Mutations in a minibinder against a DUF1687 domain protein from leotiomyceta

Target sequence: MFKRLFGEHGAKNVVTLFHKPSSQASTRVLTLLKQTHAQSAATATGDQASSHDAQSKAERADFELDVTEAPPTSDQLKNIMEYLGGASAASKVVTGASSEIDALRRLQADGNTFQRPLVVNWNSGRAVVGENESEILSLLKKSAESS

Starting binder, 94 residues: SEEGRRRFERMLRRFRSRRNNYRLIERYLRRHPGASEEDAVEALLLRYIKLFKKFLRRYGGRERGYYVERFAEVMESIEDELFELARRVKRELQ

Computed backbone of the complex, before any changes:
């Protein structure tokens, strides 16, 4: 039982938006991600169930959408920088940061130093800083890749 | 991270707890008269998968592979016990 359930529910790509509600750019990205997520749930799965359960609809989508206003954890920050090109990406993710350790220190001291919006696909190891629609859509199109 | 690993092990201890699993299965079967043992176990496993996925969004990072393997290992190890608990609860509720 578990192996089947986890294959169906656990293998899906997870896409996180680090959202800033006061930013129009971040709100446009949120809208894009929600629209793309809803379209994938309606069209890509072929599921004909008439369920109105939000959990059931989310399970049909090509990816799982996670929207958070919380800052990244240290593990998340390390991965985001790696996805963006390693230590040289520190300043792109955290304002003024010169290294991974410096980025973590700055983030802990002031959460406003973290760049938002920021979109991450944890499974494919891709991240986009800012609101570039074509880069974000490209990040999402790999959500079905399993290998 | 050390925080991520501590939270993970705490979550797994909860999922392994026979007492916790009994209570959750009993709650499900009381709320869904006519549900099978299989329905109760499936609901509990889906709950644990959901909680694990929430954990991964916060703490996965580079350690995602480790967490996924370890979580799957623990869930597979308790599956037979969950069915035993569900059978016991169904008999006790009759």
């Amino acid at each position: 039982m578990f192996k089947r359930l986890f294959g169906e529910h656990g293998a899906k790509n997870v896409v996180t938006l680090f959202h800033k509600p006061s930013s129009q750019a971040s709100t446009r990205v949120l809208t894009l991600l929600k629209q793309t997520h809803a379209q994938s749930a309606a069209t890509a799965t072929g599921d004909q169930a008439s369920s109105h359960d939000a959990q059931s609809k989310a399970e049909r989508a090509d990816f799982e959408l996670d929207v958070t206003e919380a800052p990244p954890t240290s593990d998340q920050l390390k991965n985001i920088m790696e996805y963006l090109g390693g230590a040289s990406a520190a300043s792109k993710v955290v304002t003024g940061a010169s290294s991974e350790i410096d980025a973590l220190r700055r983030l802990q001291a002031d959460g406003n130093t973290f760049q938002r919006p920021l979109v991450v696909n944890w499974n494919s190891g891709r991240a986009v800083v800012g609101e570039n629609e074509s880069e974000i859509l490209s990040l999402l199109k790999k959500s079905a890749e399993s290998s | 991270s050390e925080e991520g690993r501590r939270r993970f092990e705490r979550m797994l201890r909860r999922f392994r707890s026979r007492r916790n699993n009994y209570r959750l299965i009993e709650r499900y079967l009381r709320r869904h008269p006519g549900a099978s043992e299989e329905d109760a176990v499936e609901a509990l496993l889906l709950r644990y998968i959901k909680l694990f996925k929430k954990f991964l969004r916060r703490y996965g990072g580079r350690e995602r592979g480790y967490y996924v393997e370890r979580f799957a290992e623990v869930m597979e190890s308790i599956e037979d016990e969950l069915f035993e608990l569900a059978r016991r609860v169904k008999r006790e509720l009759q």

The site includes the target's N-terminal Met1, Phe2, Leu5, Phe6 and His9, strand residues Val14, Glu64 and Asp66, a helical stretch from Asp75 to Tyr83, and the loop at Trp122. The binder meets it mainly with helices 3 and 4 and the loop between them. All structures and effects on binding are computed, not measured, and may be mistaken. Each variant mutates the working design, initially the starting binder, and is compared with it.

The first variant changes Ala72 to Val in helix 4, where the alanine lies against target Phe2 and Phe6. Predicted binding is about the same. Valine meets the same rings, so its extra bulk seems tolerated without benefit, and Ala72 stays.

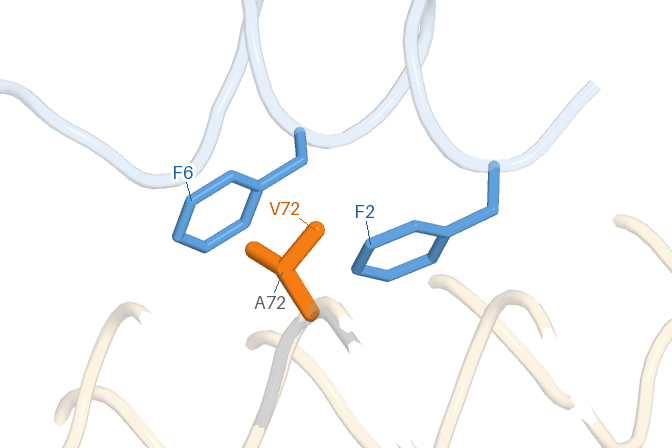
Ala72 to Val beside target Phe2 and Phe6, with the old binder laid onto the new pose and the old side chain gray, the new one orange and target residues blue. These views use one predicted model apiece and draw its polar contacts as dashes; the text counts only contacts that most of the models share.

Glu42 in helix 3, which rests on target Met1 and Leu5, is changed to Arg. The ranking hardly moves, and Glu42 is retained. Arginine keeps both contacts but brings its charge near target Arg4. The side chain's aliphatic stem may matter more here than its charge.

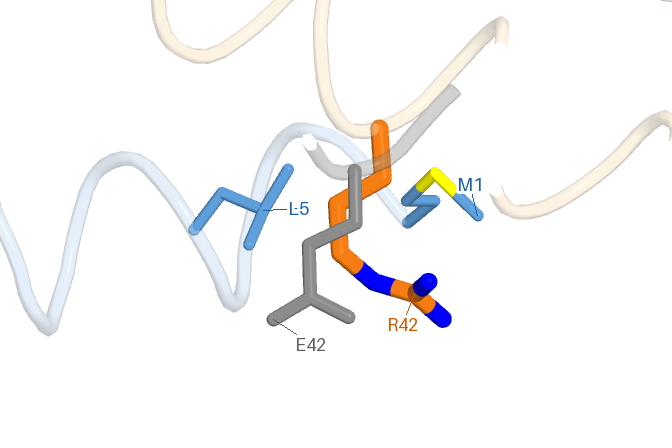
Glu42 to Arg, with target Met1 and Leu5.

Near the end of helix 3, Arg57 touches target Val14 and Asp66, and its backbone hydrogen bonds to target Gln76. With Arg57 to Ile, computed binding goes up. Isoleucine keeps Val14 and the backbone bond while exchanging Asp66 for Trp122. A compact hydrophobic side chain probably suits these nonpolar neighbors better. Ile57 enters the working design.

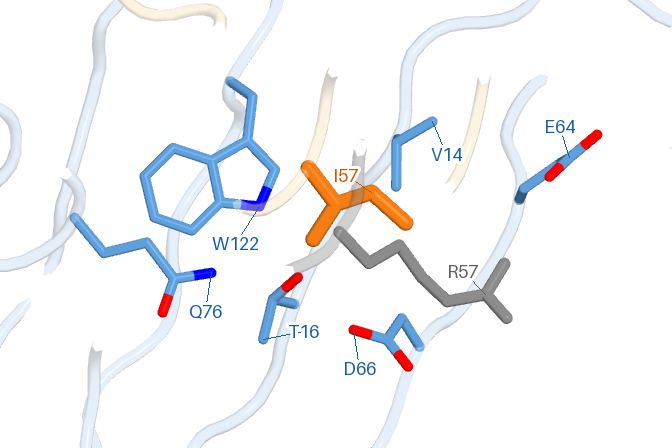
Arg57 to Ile, with target Val14, Asp66, Gln76 and Trp122.

Ala72 to Val is tested in this new background, where the alanine touches only target Phe2. The predicted effect is neutral. Valine also reaches target Phe6, but that contact apparently adds little, and the mutation is not kept.

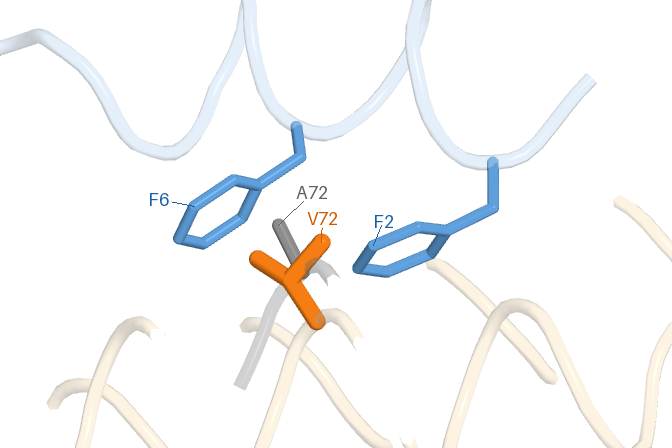
Ala72 to Val, with target Phe2 and Phe6.

Phe71 in helix 4 sits against target Phe2 and Phe6 and is changed to Tyr. This variant ranks level with the working design, which keeps Phe71. Tyrosine contacts both rings, suggesting that the hydroxyl neither helps nor hinders.

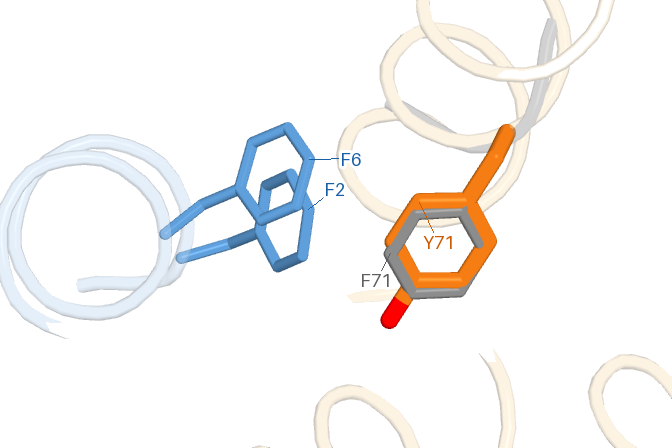
Phe71 to Tyr by target Phe2 and Phe6, with the old binder overlaid on the new pose.

Met75 to Tyr replaces a helix 4 side chain that leans on target Phe2. The mutation is computed to be unfavorable and is dropped. Tyrosine adds target Met1, and binder Lys53 and Arg64 reach target Gly10, but binder Val41, Ile57 and Phe71 lose target Met1, Trp122 and Phe6, respectively. The rigid ring may shift the binder where flexible methionine fits.

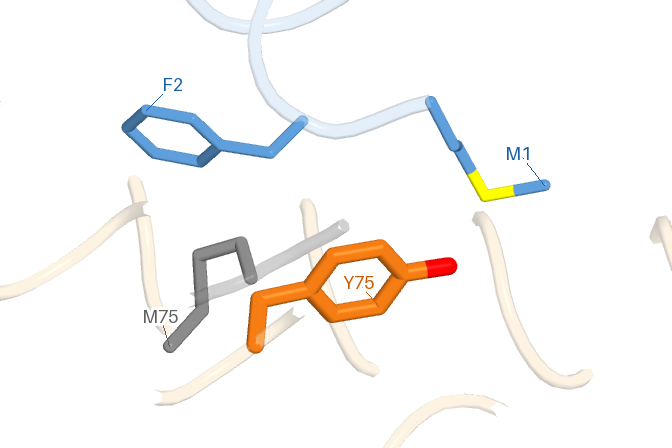
Met75 to Tyr, with target Met1 and Phe2.

Glu38 in helix 3, in contact with target Met1, becomes Phe. Computed binding is essentially unchanged, so Glu38 remains. The ring also meets only Met1, and a more hydrophobic surface seems to offer little at this edge.

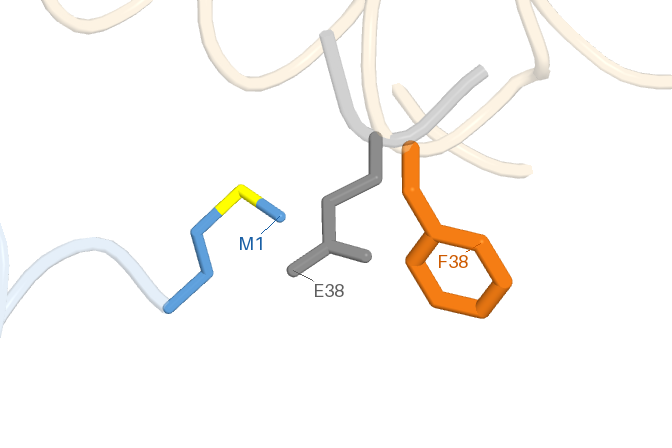
Glu38 to Phe, with target Met1.

Arg62 to Pro alters a loop residue that forms a salt bridge with target Glu82. The variant ranks about the same and is set aside. Proline only grazes target Asn79, and binder Ile57 loses target Trp122. The bridge appears dispensable, although proline's rigidity could be offsetting its loss.

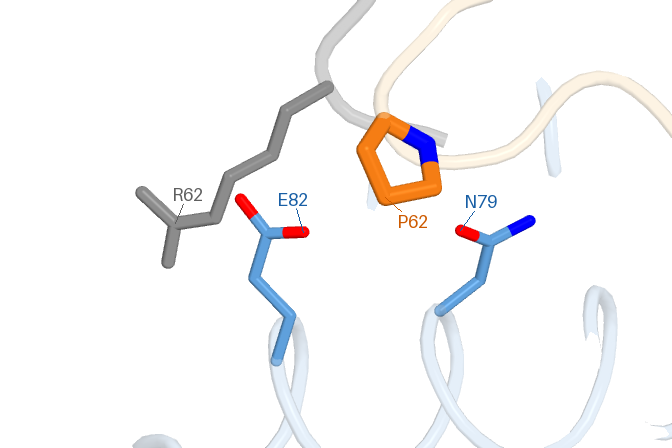
Arg62 to Pro, with target Asn79 and Glu82.

The next variant combines Glu9 to Arg in helix 1 with Tyr59 to Arg at the end of helix 3. Glu9 has no persistent target contact, while Tyr59 lies against target Asp75. Predicted binding is stronger, and both mutations are carried forward. Arg9 stays off the interface, whereas Arg59 forms a salt bridge with Asp75. Binder Ile57 trades target Trp122 for Asp66, the binder's Gly60 backbone gains a hydrogen bond to target Asn79, and binder Ala72 leaves target Phe2. The new charge pair is a plausible cause, but neither mutation is tested alone.

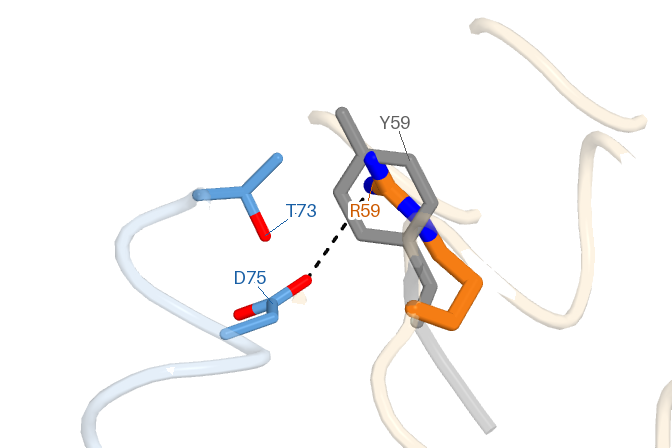
Tyr59 to Arg, with target Thr73 and Asp75.

Gly60 in the binder's loop, whose backbone hydrogen bonds to target Asn79 and Tyr83, is changed to Asn. The predicted effect is strongly negative, and Gly60 stays. Asparagine still bonds to both partners and touches target Trp122, and binder Ala72 regains target Phe2, but the Arg59 bridge to target Asp75 disappears. The turn may need glycine's small size or its backbone freedom.

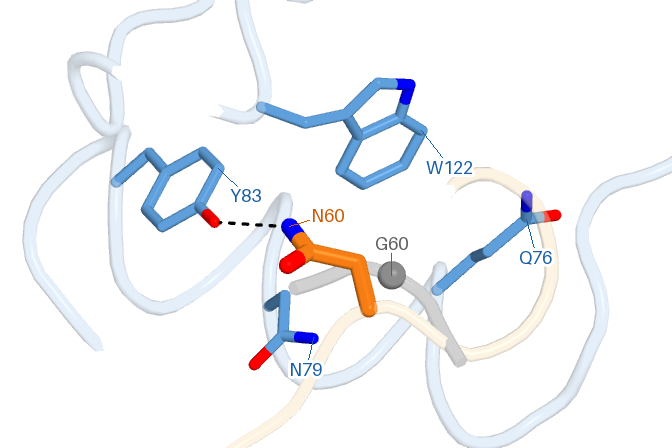
Gly60 to Asn, with target Gln76, Asn79, Tyr83 and Trp122.

Arg59 to Lys and Gly60 to Phe together replace the residues that bond to target Asp75, Asn79 and Tyr83. This variant ranks far lower, and neither mutation is kept. Lysine finds no lasting partner, and phenylalanine only brushes target Tyr83 and Trp122. Binder Ile57 loses target Val14, and the binder's Arg58 backbone loses its bond to target Thr73. The whole turn seems dislodged, though the two effects cannot be separated here.

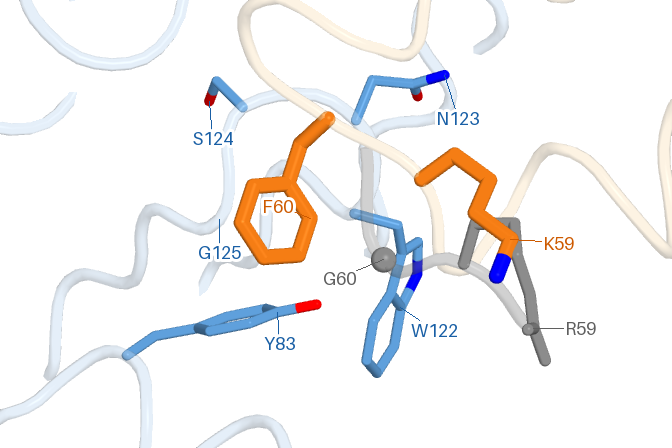
Arg59 to Lys and Gly60 to Phe near target Tyr83, Trp122 and Asn123, with the old binder overlaid on the new pose.

Lys53 to Tyr changes a helix 3 residue that hydrogen bonds to the backbone of target His9 and pairs with target Glu64. Computed binding goes down, so Lys53 is retained. Tyrosine lies against His9 and bonds to the backbone there and at target Gly10. These contacts apparently cannot replace the salt bridge.

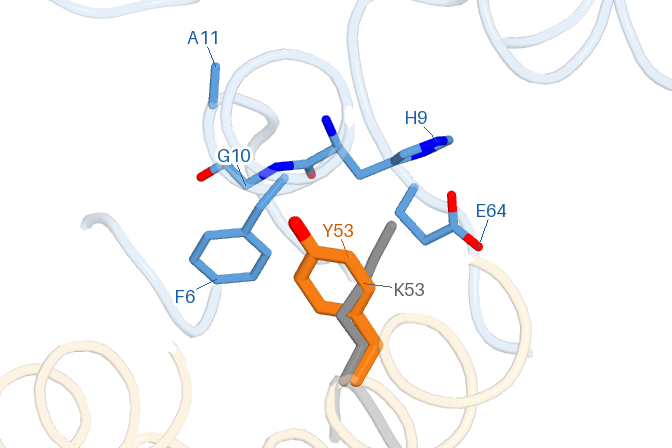
Lys53 to Tyr, with target His9, Gly10 and Glu64.

Gly61 in the loop makes only glancing contact with target Asn79, Tyr83 and Trp122. When it becomes Gln, predicted binding is weaker, and the mutation is discarded. Glutamine reaches Trp122, and binder Ala72 regains target Phe2. The contacts do not explain the decline, though a flexible polar chain may fit poorly here.

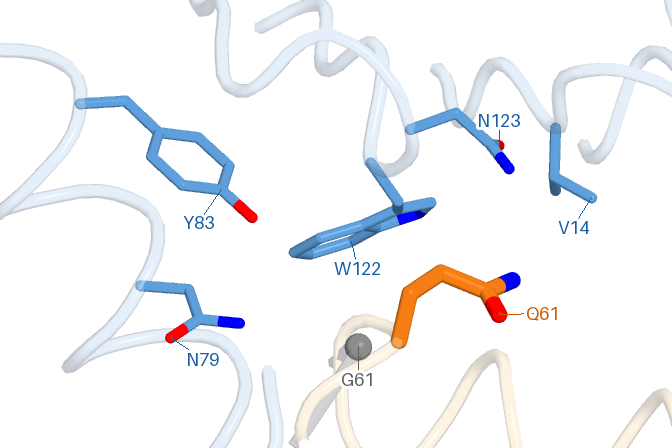
Gly61 to Gln, with target Val14, Asn79, Tyr83 and Trp122.

The same lightly engaged loop position takes another mutation, Gly61 to His. The variant ranks higher and becomes the working design. Histidine contacts both target Val14 and Trp122, and its flat ring may fill the space between them as glutamine does not. Binder Arg62 bridges to target Glu82 and Ala72 touches target Phe2, while Ile57 lets go of target Asp66.

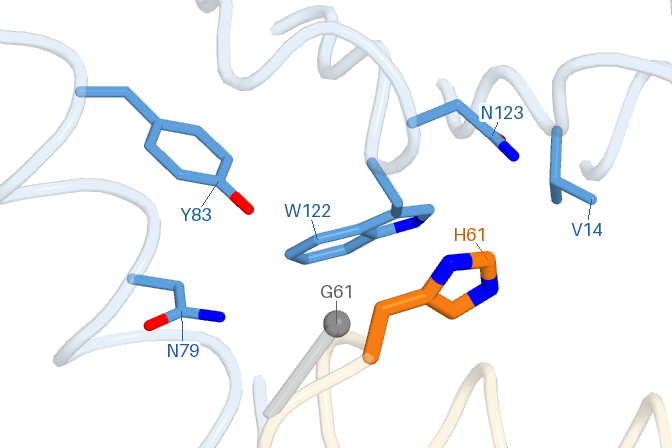
Gly61 to His, with target Val14, Asn79, Tyr83 and Trp122.

Ile57 to Tyr replaces the residue that now touches target Val14 and bonds through its backbone to target Gln76. The mutation is computed to be highly unfavorable, and Ile57 stays. Tyrosine keeps these contacts and adds target Asp66 and Trp122, but binder Gly60, His61 and Arg62 lose target Asn79, Trp122 and Asp75, respectively. The large ring probably crowds out the neighboring loop.

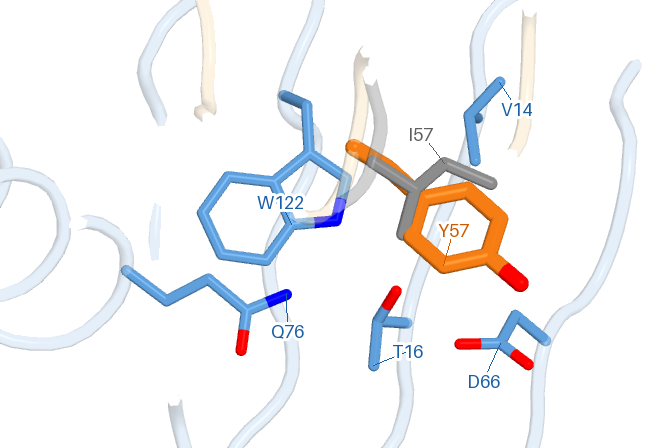
Ile57 to Tyr, with target Val14, Asp66, Gln76 and Trp122.

Gly60 to Phe is made on its own, at a point where the glycine backbone bonds to target Asn79. Predicted binding is much weaker, and the mutation is rejected. Phenylalanine touches Asn79 without the hydrogen bond, binder Arg59 and Arg62 part from target Asp75, and binder His61 loses target Trp122. As with asparagine, adding a side chain seems to distort the turn.

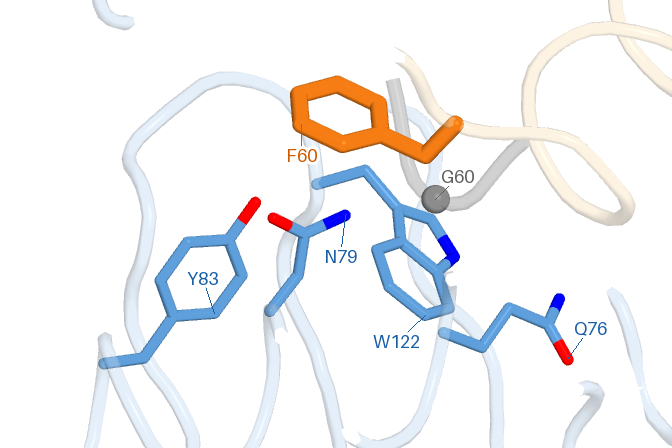
Gly60 to Phe, with target Gln76, Asn79, Tyr83 and Trp122.

Phe52 in helix 3, which rests against target Phe6, is changed to Asp. The predicted effect is negative, and Phe52 is kept. Aspartate makes no stable target contact, and although binder Glu76 gains target Phe2, a short, charged side chain is probably a poor substitute for aromatic packing.

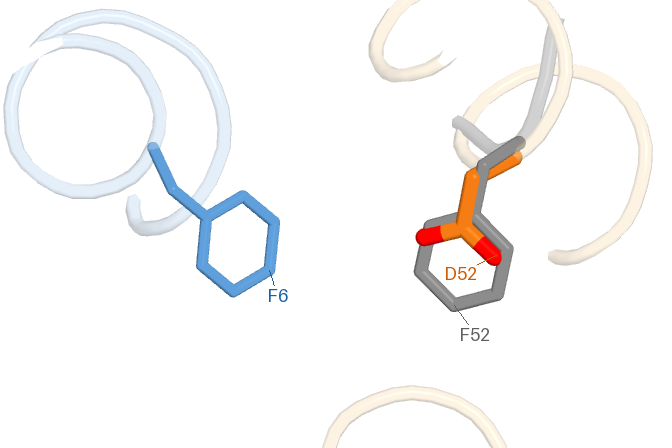
Phe52 to Asp, with target Phe6.

The best design carries Glu9 to Arg, Arg57 to Ile, Tyr59 to Arg and Gly61 to His. It ranks far higher than the starting binder, and its interface is predicted with confidence.

Final binder: SEEGRRRFRRMLRRFRSRRNNYRLIERYLRRHPGASEEDAVEALLLRYIKLFKKFLIRRGHRERGYYVERFAEVMESIEDELFELARRVKRELQ

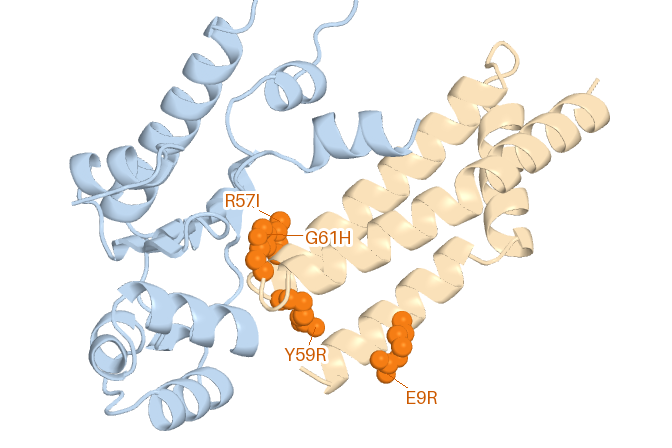
The final complex, with the target pale blue, the binder pale orange and side chains that differ from the start as orange spheres.

The predictions favor hydrophobic cover for target Met1, Phe2, Leu5 and Phe6, supplied by binder Leu45, Ile49, Phe52, Phe71 and Met75, of which Leu45 and Ile49 are not varied. They favor an aromatic ring over an acid at binder position 52 and methionine over tyrosine at 75. The substitutions tried at 38, 42, 62, 71 and 72 make little computed difference.

Around the binder's turn, the predictions favor compact, hydrophobic Ile57 against target Val14, Gly60 with its backbone bonded to target Asn79, and the His61 ring against target Val14 and Trp122. Positive side chains facing target acids also appear useful: Lys53 with Glu64 and, less certainly, Arg59 with Asp75. The models disfavor tyrosine at binder positions 53 and 57, glutamine at 61, and either tested replacement of Gly60, even where these add contacts.